The design starts as an antibody Fv, a pair of heavy and light variable domains. Its target comes from a bacterial enzyme, 3-[(3aS,4S,7aS)-7a-methyl-1,5-dioxo-octahydro-1H-inden-4-yl]propanoyl:CoA ligase.

Target: MIISGGENIYPAEVESVMLGHPDVAEAALIGVPDPEWGEVGRAIVVRRPGSALTEAELLAYLRSRLASYKVPKFVVFVEDLPKTGAGKIDRAMLRRCYGNQ

Starting design: VH: QVQLVQSGSEVKKPGASVTVSCKASGYTFTNGSMHWVRQAPGQGLEWIGWIKIRDDTPNYGQKFEDRVSMTRETSISTAYMELRSLRSDDTAVYYCLTYVHDGGLMEDYWGQGTLVTVSS VL: DIQMTQSPSTLSASVGDRVTITCRASQTVSDWLAWYQQKPGKAPNILIYKASNLMNGVPARFSGGGSGTEFTLTISGLQPDDFATYYCQQSYPTTVTFGQGTKVEIK

Modelled complex:
């Protein structure tokens, strides 16, 4: 759970909306510190092969489908998401690699 | 009734240090950040830095990072800014500033300001 | 740090005028730009956040626009209460920078 301006943001909700985009293959949302909101979302996104999806386009897509405070401040496009030995997204590694702005 | 109450005016000599305190009330102090902003006489606003209250993690403006320390004491809902190696051009009103959110609406709250005068 | 440059530095206007203040960032700040108003002897207060969102209680004659590196604050139909100094402020990514300010004076 991410708390932005005292409001709860549940990563699974935002990730589900991101995965609805045809050019998104995988997505994870983590919380990062923010000067004005305390904490905001950073989206870590794997695009489908050959996609030219931009940060601005993904953010516009999310703005039309989510309440304003739930929209991530940042989008990072990566080739792969880190996985645990069980094959699940390694959220501890994501926070370690992308948890600082 | 969110309120930020700052410590009183200070007169310092060049080379000294000053600490300004900011006591917060009317909101959950540990959920927020505290910013420090200064304004020299007749000049604009200058951001100094901010501290994440929950984990005591500061973020300083590049101009200040070698001379400033920001801390807080959660038990008394008070934030502190120390500025070291004072120069005459550090003479300014120093403000603490926080953002408080209610139902998705943001409000800024400023302390009353603390005048720090640096003179030989 | 990101530099924020406002223009003009001073603006003389009459009640009823439409005024526009410009803010330029040295690099992209996405839409993480705010506008503050400050009256003499008072602390500032925020008018607009995230480029175009009016704070609660701010009159509709205020509007914000732009993204990336270029932003505007527009006052449509200037009122006596609007004679003040205005600052833009960026908060992207984790640092905060104010513009140098624009003083709006009564003509």
């Amino acid at each position: 759970m991410i708390i932005s301006g005292g409001e709860n943001i549940y990563p699974a909700e935002v990730e589900s909306v991101m995965l609805g985009h045809p050019d998104v293959a995988e997505a994870a949302l983590i919380g990062v510190p923010d000067p004005e909101w305390g904490e905001v979302g950073r989206a870590i996104v794997v695009r489908r092969p050959g996609s030219a999806l931009t940060e601005a386009e993904l953010l516009a897509y999310l703005r039309s489908r989510l309440a304003s405070y739930k929209v991530p401040k940042f989008v990072v496009f990566v080739e792969d998401l880190p996985k645990t030995g069980a094959g699940k997204i390694d959220r501890a590694m994501l926070r370690r690699c992308y948890g600082n702005q | 009734q969110v309120q930020l109450v700052q410590s009183g005016s200070e007169v310092k000599k060049p080379g000294a240090s000053v600490t300004v305190s900011c006591k917060a009330s009317g909101y959950t102090f540990t959920n927020g950040s505290m910013h420090w902003v200064r304004q020299a006489p007749g000049q604009g606003l200058e951001w100094i830095g901010w501290i994440k209250i929950r984990d005591d993690t500061p973020n300083y403006g590049q101009k200040f990072e070698d001379r400033v320390s920001m801390t807080r004491e959660t038990s008394i809902s008070t934030a502190y800014m120390e500025l070291r190696s004072l120069r005459s051009d550090d003479t300014a009103v120093y403000y603490c500033l926080t953002y408080v959110h209610d139902g998705g609406l943001m409000e800024d709250y400023w302390g009353q300001g603390t005048l720090v005068t640096v003179s030989s | 740090d990101i530099q924020m440059t406002q223009s003009p530095s001073t603006l003389s206007a009459s009640v009823g005028d439409r005024v526009t203040i410009t803010c330029r960032a040295s690099q992209t700040v996405s839409d993480w730009l705010a506008w503050y108003q400050q009256k003499p002897g008072k602390a500032p207060n925020i008018l607009i956040y995230k480029a175009s969102n009016l704070m609660n209680g701010v009159p509709a004659r205020f509007s914000g626009g732009g993204s990336g590196t270029e932003f505007t604050l527009t006052i449509s139909g200037l009122q006596p209460d609007d004679f003040a100094t205005y600052y833009c402020q960026q908060s992207y990514p984790t640092t905060v920078t104010f513009g140098q300010g624009t003083k709006v004076e009564i003509k």

All structures and outcomes here are computed, with each effect judged by comparing predicted interfaces, and none is measured. Numbering runs sequentially along each chain. Antibody residues are marked heavy or light, and unmarked ones belong to the target.

The Fv sits over the target's P33 to W37 stretch. Heavy S33 and heavy H35 hydrogen-bond to the backbone of P35, while heavy W50 lies against P33, D34 and P35. Heavy Y99 and light S91 meet E36, and the light chain also reaches K73 and F74. Each candidate is made from the best design so far, called the parent.

## Candidate 1

Heavy E107→F / light P93→T comes out ahead of the parent in predicted binding. Heavy 107, in CDR-H3, has no steady target contact before or after. Light P93, in CDR-L3, packed on F74 and made a backbone hydrogen bond to K73, whereas the threonine only grazes P35 and Q101.

Light Y92 now makes a backbone bond to K73, light T94 reaches P33, and heavy K52 forms a salt bridge with E39, though light D31 loses its bridge to R63. Removing the proline may let the loop settle differently, but the two effects can't be separated. Both mutations carry forward.

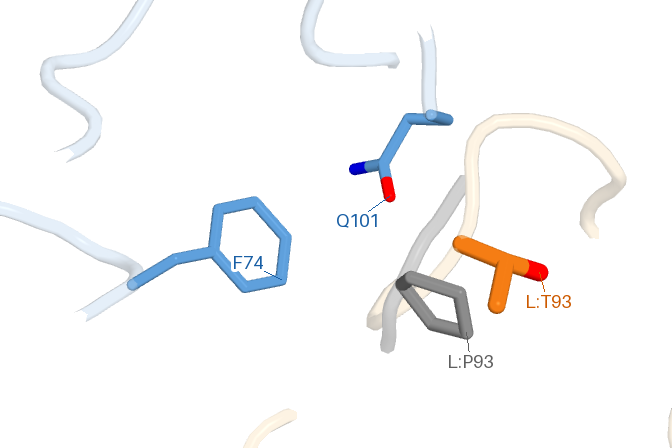
Light P93→T near F74 and Q101, with the old side chain gray, the new one orange and target residues blue. The close-ups each come from a single predicted structure, whose polar contacts are dashed; the description keeps to bonds found in a majority of the models.

## Candidate 2

Light S91→A / light Y92→K is predicted to weaken binding greatly, leaving no reliable pose. Light S91 hydrogen-bonded to E36, which alanine's side chain cannot do. Light Y92 rested on F74, and lysine trades that ring for a positive charge near K73. Either could be costly, and the parent stays.

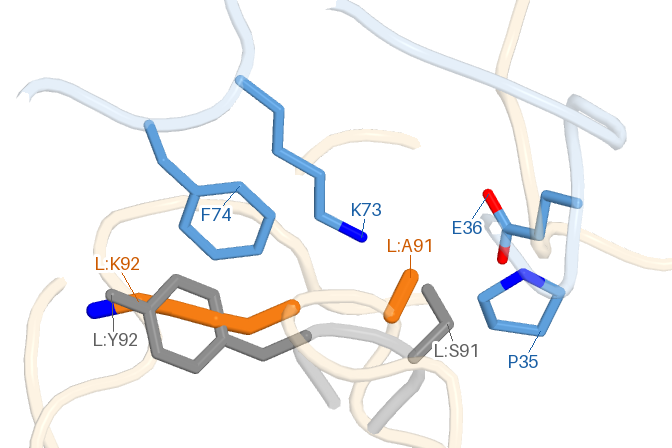
Light S91→A / light Y92→K laid onto the parent's pose, with P35, E36, K73 and F74.

## Candidate 3

Heavy W50→Y / heavy Y99→H is a large predicted step back, with no convincing placement on the target. Heavy W50 in CDR-H2 covered P33 through P35, and heavy Y99 in CDR-H3 packed on E36. Both replacements are aromatic but smaller, so they may leave gaps at the centre of the interface.

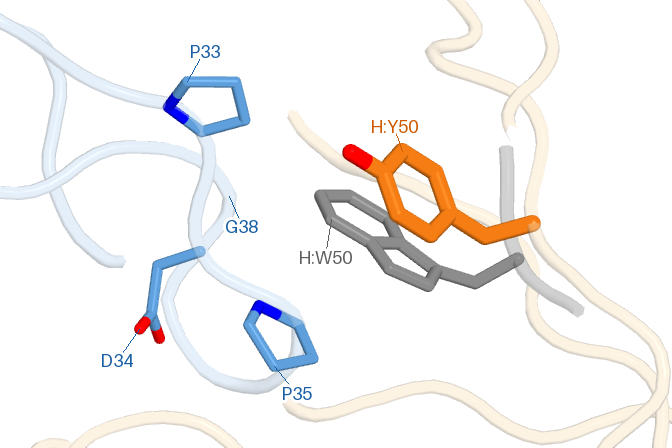
Heavy W50→Y laid onto the parent's pose, with P33, D34, P35 and G38.

## Candidate 4

Heavy R54→F / heavy Y99→R loses heavily to the parent in predicted binding, and its pose is uncertain. Heavy R54, in CDR-H2, lay against I3. Phenylalanine might seem to suit that hydrophobic neighbour, and arginine at heavy 99 to suit the acidic E36, but together these plausible matches do not pay off.

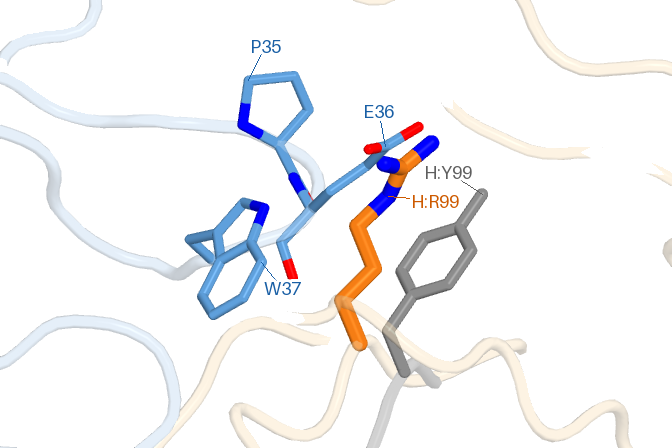
Heavy Y99→R laid onto the parent's pose, with P35, E36 and W37.

## Candidate 5

Heavy Y99→L alone sharply weakens predicted binding, and no dependable pose remains. Leucine is hydrophobic, but it is branched and lacks the flat face tyrosine laid against E36. Greasiness by itself appears insufficient here.

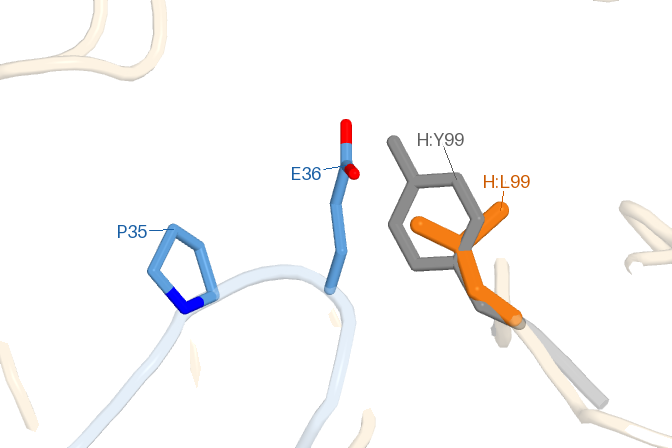
Heavy Y99→L laid onto the parent's pose, with P35 and E36.

## Candidate 6

Heavy R54→K / light W32→S is a predicted regression from the parent. Lysine keeps the charge at heavy 54 but loses the contact with I3. Light W32, in CDR-L1, packed on W37 and K73, while the small serine only brushes K73. Heavy S33 also loses its bond to P35. Reduced packing on both chains is a likely cause.

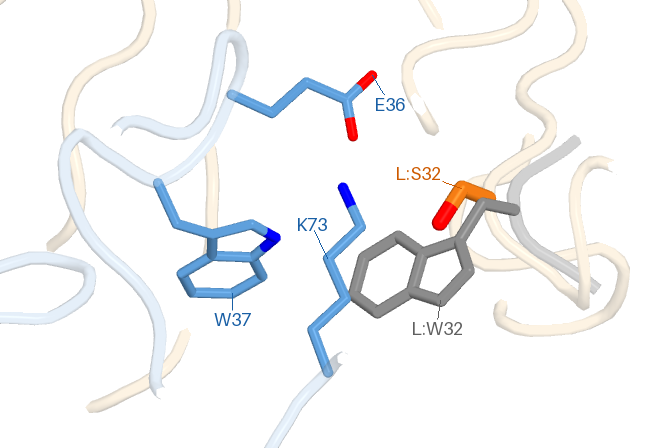
Light W32→S with E36, W37 and K73.

## Candidate 7

Light S91→R / light T94→W falls far behind the parent in predicted binding and cannot be placed with confidence. Light S91 fitted closely against E36, and light T94 touched P33 and Q101. Both new side chains are much larger, so crowding in CDR-L3 could outweigh any attraction between arginine and E36.

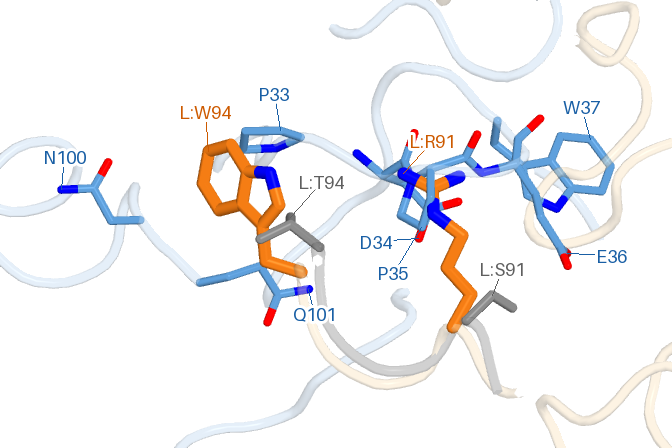
Light S91→R / light T94→W laid onto the parent's pose, with P33 through W37, N100 and Q101.

## Candidate 8

Heavy Y99→D is expected to weaken binding severely, with no settled pose. It removes the ring that packed on E36 and puts a negative charge near that glutamate. Repulsion may add to the damage, though neutral leucine fared badly too.

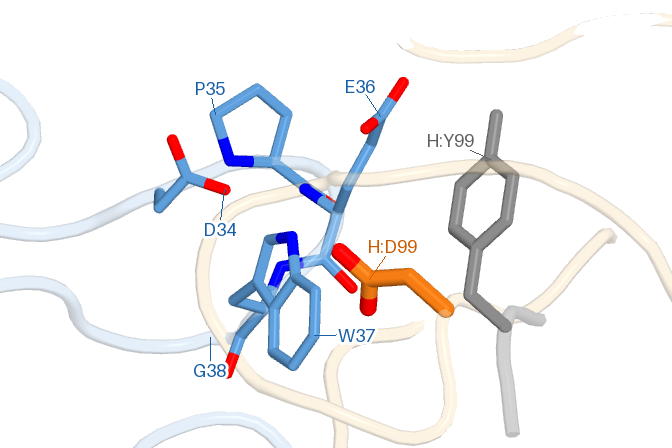
Heavy Y99→D laid onto the parent's pose, with D34 through G38.

## Candidate 9

Heavy S33→T improves on the parent in predicted binding. This CDR-H1 residue keeps its hydroxyl and its hydrogen bond to the P35 backbone, and heavy K52 gains packing on G38. The extra methyl group may fill a little space or steady the side chain, although the contacts don't establish how. The threonine carries forward.

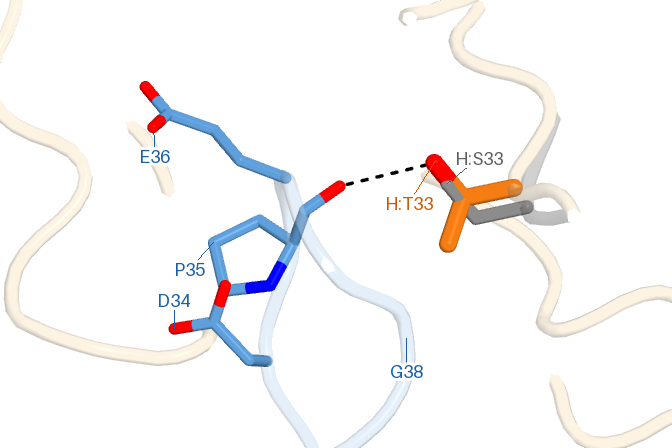
Heavy S33→T with D34, P35, E36 and G38.

## Candidate 10

Heavy N31→S / heavy Y99→F roughly ties with the parent in predicted binding. Heavy N31 in CDR-H1 packed on G6, which serine hardly reaches. Phenylalanine packs on E36 as tyrosine did, suggesting that the ring matters more than the hydroxyl. With no clear gain, neither mutation is kept.

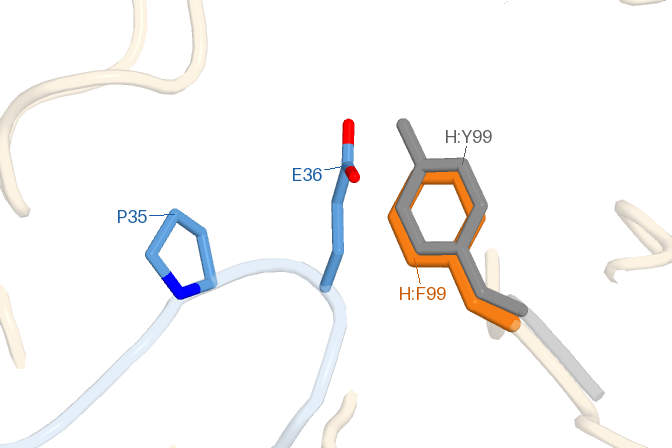
Heavy Y99→F with P35 and E36.

## Candidate 11

Heavy Y99→P / light Y92→E greatly weakens predicted binding and yields no trustworthy pose. The aromatic rings against E36 and F74 both disappear, and proline also constrains the CDR-H3 backbone. Glutamate could in principle pair with K73, but any such benefit fails to rescue the combination.

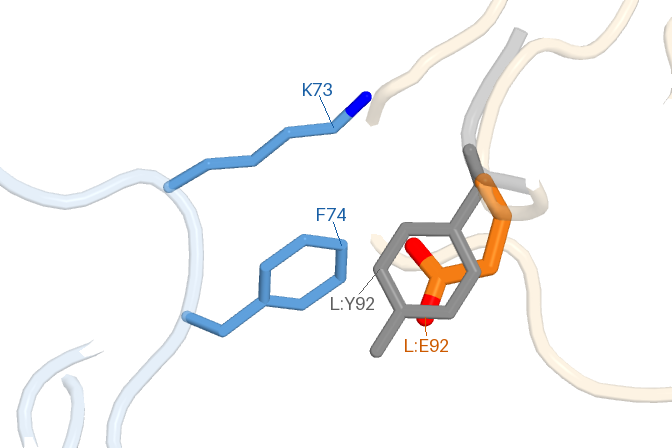
Light Y92→E laid onto the parent's pose, with K73 and F74.

## Candidate 12

Heavy H101→Y / light Y92→F is a major predicted setback, leaving the pose unresolved. Heavy H101 in CDR-H3 packed on G5 and W37, where tyrosine may be too large. Phenylalanine at light 92 should still allow packing on F74 and the backbone bond to K73, so the old contacts don't show why that change would hurt. Neither mutation is tested alone.

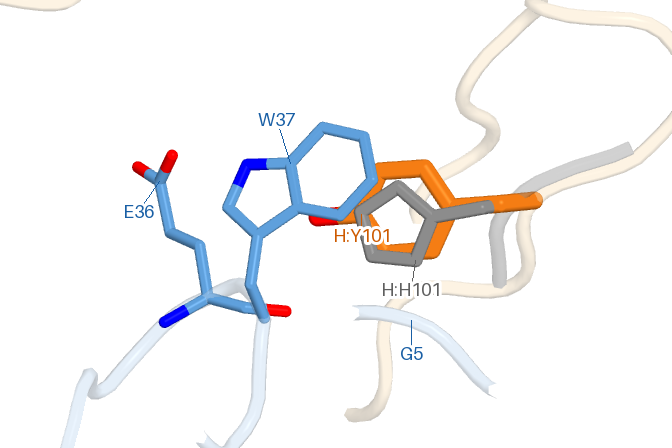
Heavy H101→Y laid onto the parent's pose, with G5, E36 and W37.

## Candidate 13

Light W32→Y trails the parent in predicted binding. The tryptophan's contacts with W37 and K73 vanish, and tyrosine finds no steady replacement. The pose shifts, and heavy M106 loses its packing on E36. Tryptophan's broader ring system seems to help hold the Fv in position.

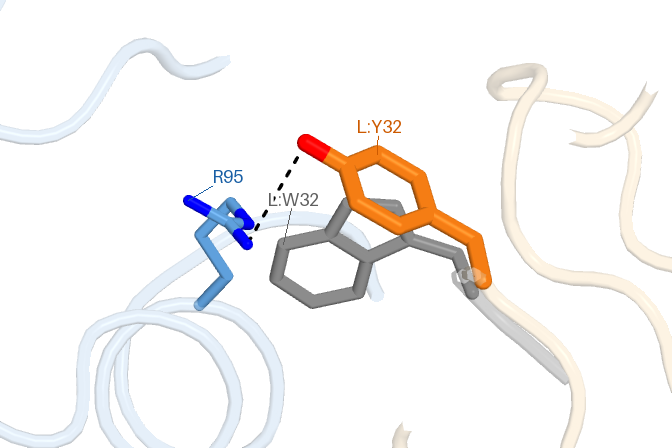
Light W32→Y near R95, with the parent laid onto the new pose.

## Candidate 14

Heavy Y99→M is predicted to weaken binding sharply, with no credible pose. Methionine is hydrophobic and flexible, but apparently cannot stand in for a rigid, flat ring against E36.

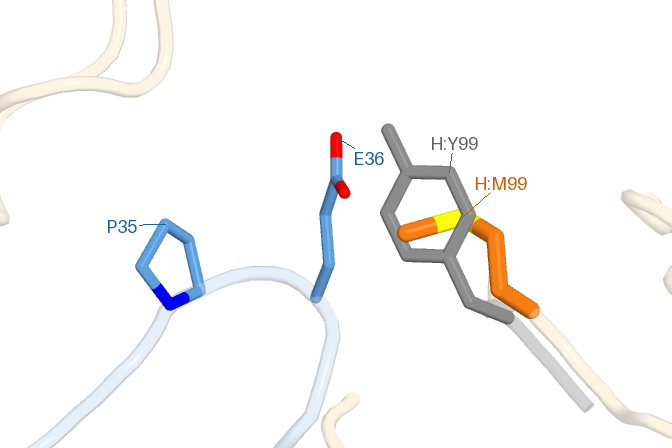
Heavy Y99→M laid onto the parent's pose, with P35 and E36.

## Candidate 15

Heavy Y99→W is a steep predicted drop from the parent and gives no well-defined pose. Tryptophan offers E36 an aromatic face, but a wider one. Since only phenylalanine has matched tyrosine, the site probably needs the size and shape of a single six-membered ring.

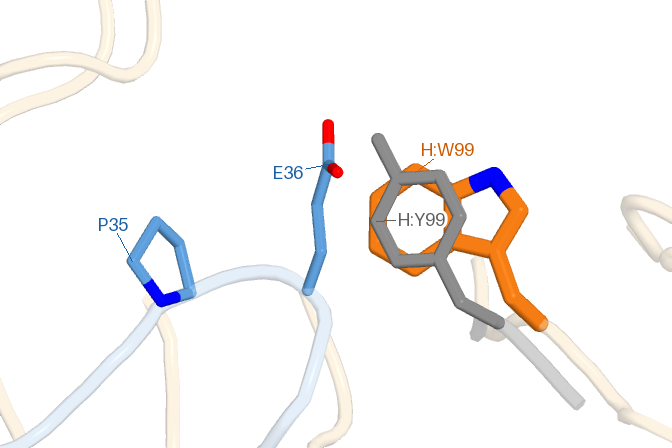
Heavy Y99→W laid onto the parent's pose, with P35 and E36.

## Candidate 16

Heavy K52→N / heavy M106→R beats the parent in predicted binding. In CDR-H3, arginine keeps methionine's packing on E36 and adds a salt bridge to it. In CDR-H2, asparagine only skims G38 and E39, but heavy W50 now packs on G38 and heavy R54 bridges to E39. Heavy N31 gains contact with G5 as heavy H101 loses it, while light W32 lets go of W37 and light T94 of P33.

Pairing both glutamates with arginines plausibly outweighs these losses, though neither mutation can be credited alone. Both carry forward.

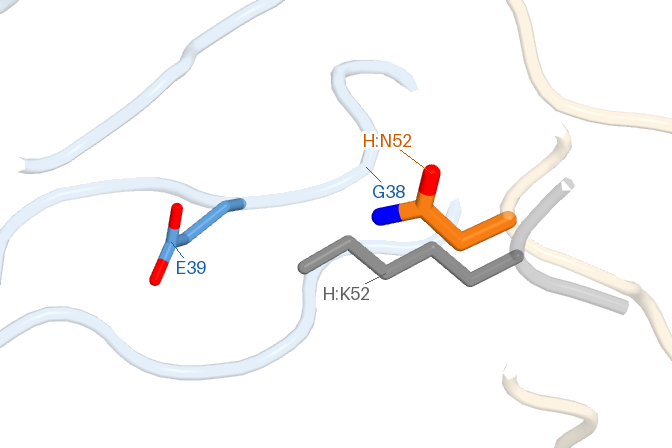
Heavy K52→N with G38 and E39.

## Candidate 17

Light W32→Y / light T94→G loses by a wide margin in predicted binding. Light W32 packed on E36 and K73. The tyrosine packs on K73 and F74 and hydrogen-bonds to the K73 backbone. Light T94 was only in slight contact, as is the glycine, which may loosen the loop.

The pose shifts, and the salt bridge from heavy R54 to E39 breaks. New local contacts seem not to repay disturbing the wider interface, and the parent stays.

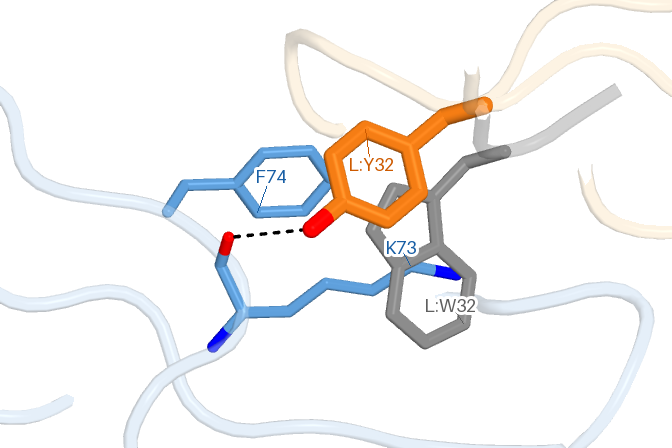
Light W32→Y with K73 and F74, the parent laid onto the new pose.

## The resulting design

The best design is candidate 16, carrying heavy S33→T / heavy K52→N / heavy M106→R / heavy E107→F / light P93→T. It is predicted to bind far better than the start, with a confidently modelled interface.

Final design: VH: QVQLVQSGSEVKKPGASVTVSCKASGYTFTNGTMHWVRQAPGQGLEWIGWINIRDDTPNYGQKFEDRVSMTRETSISTAYMELRSLRSDDTAVYYCLTYVHDGGLRFDYWGQGTLVTVSS VL: DIQMTQSPSTLSASVGDRVTITCRASQTVSDWLAWYQQKPGKAPNILIYKASNLMNGVPARFSGGGSGTEFTLTISGLQPDDFATYYCQQSYTTTVTFGQGTKVEIK

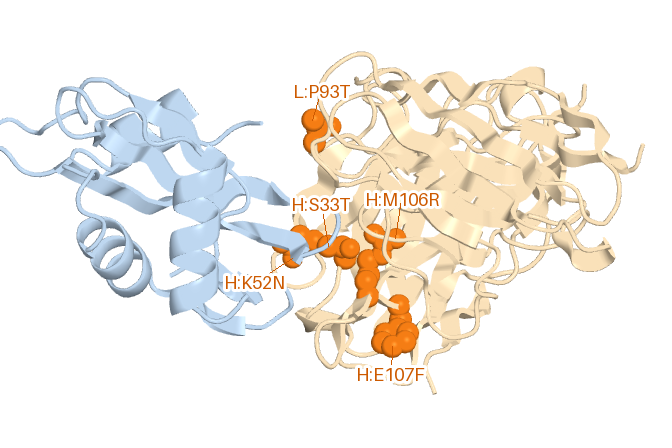
The final complex, with the target pale blue, the Fv pale orange and side chains that differ from the start as orange spheres.

## What this target wants

The predictions favor a close fit around P35 and E36. Heavy T33 and heavy H35 supply hydrogen bonds to the P35 backbone, with heavy W50 as a broad surface alongside and light V96 also packing on P35. Heavy 99 needs a six-membered aromatic ring, tyrosine or apparently phenylalanine.

They also favor polar partners for the glutamates. E36 takes heavy R106 and the hydroxyls of light S91 and light Y49, while E39 takes heavy R54. On the flanks, the best design keeps heavy H101 against W37, light W32 against E36 and K73, and light Y92 against F74.

The changes to avoid, by these predictions, are aliphatic, acidic or oversized side chains at heavy 99 and smaller ones at light 32. Replacing heavy W50, heavy H101, light S91 or light Y92 also looks risky, although those positions were only changed in combination.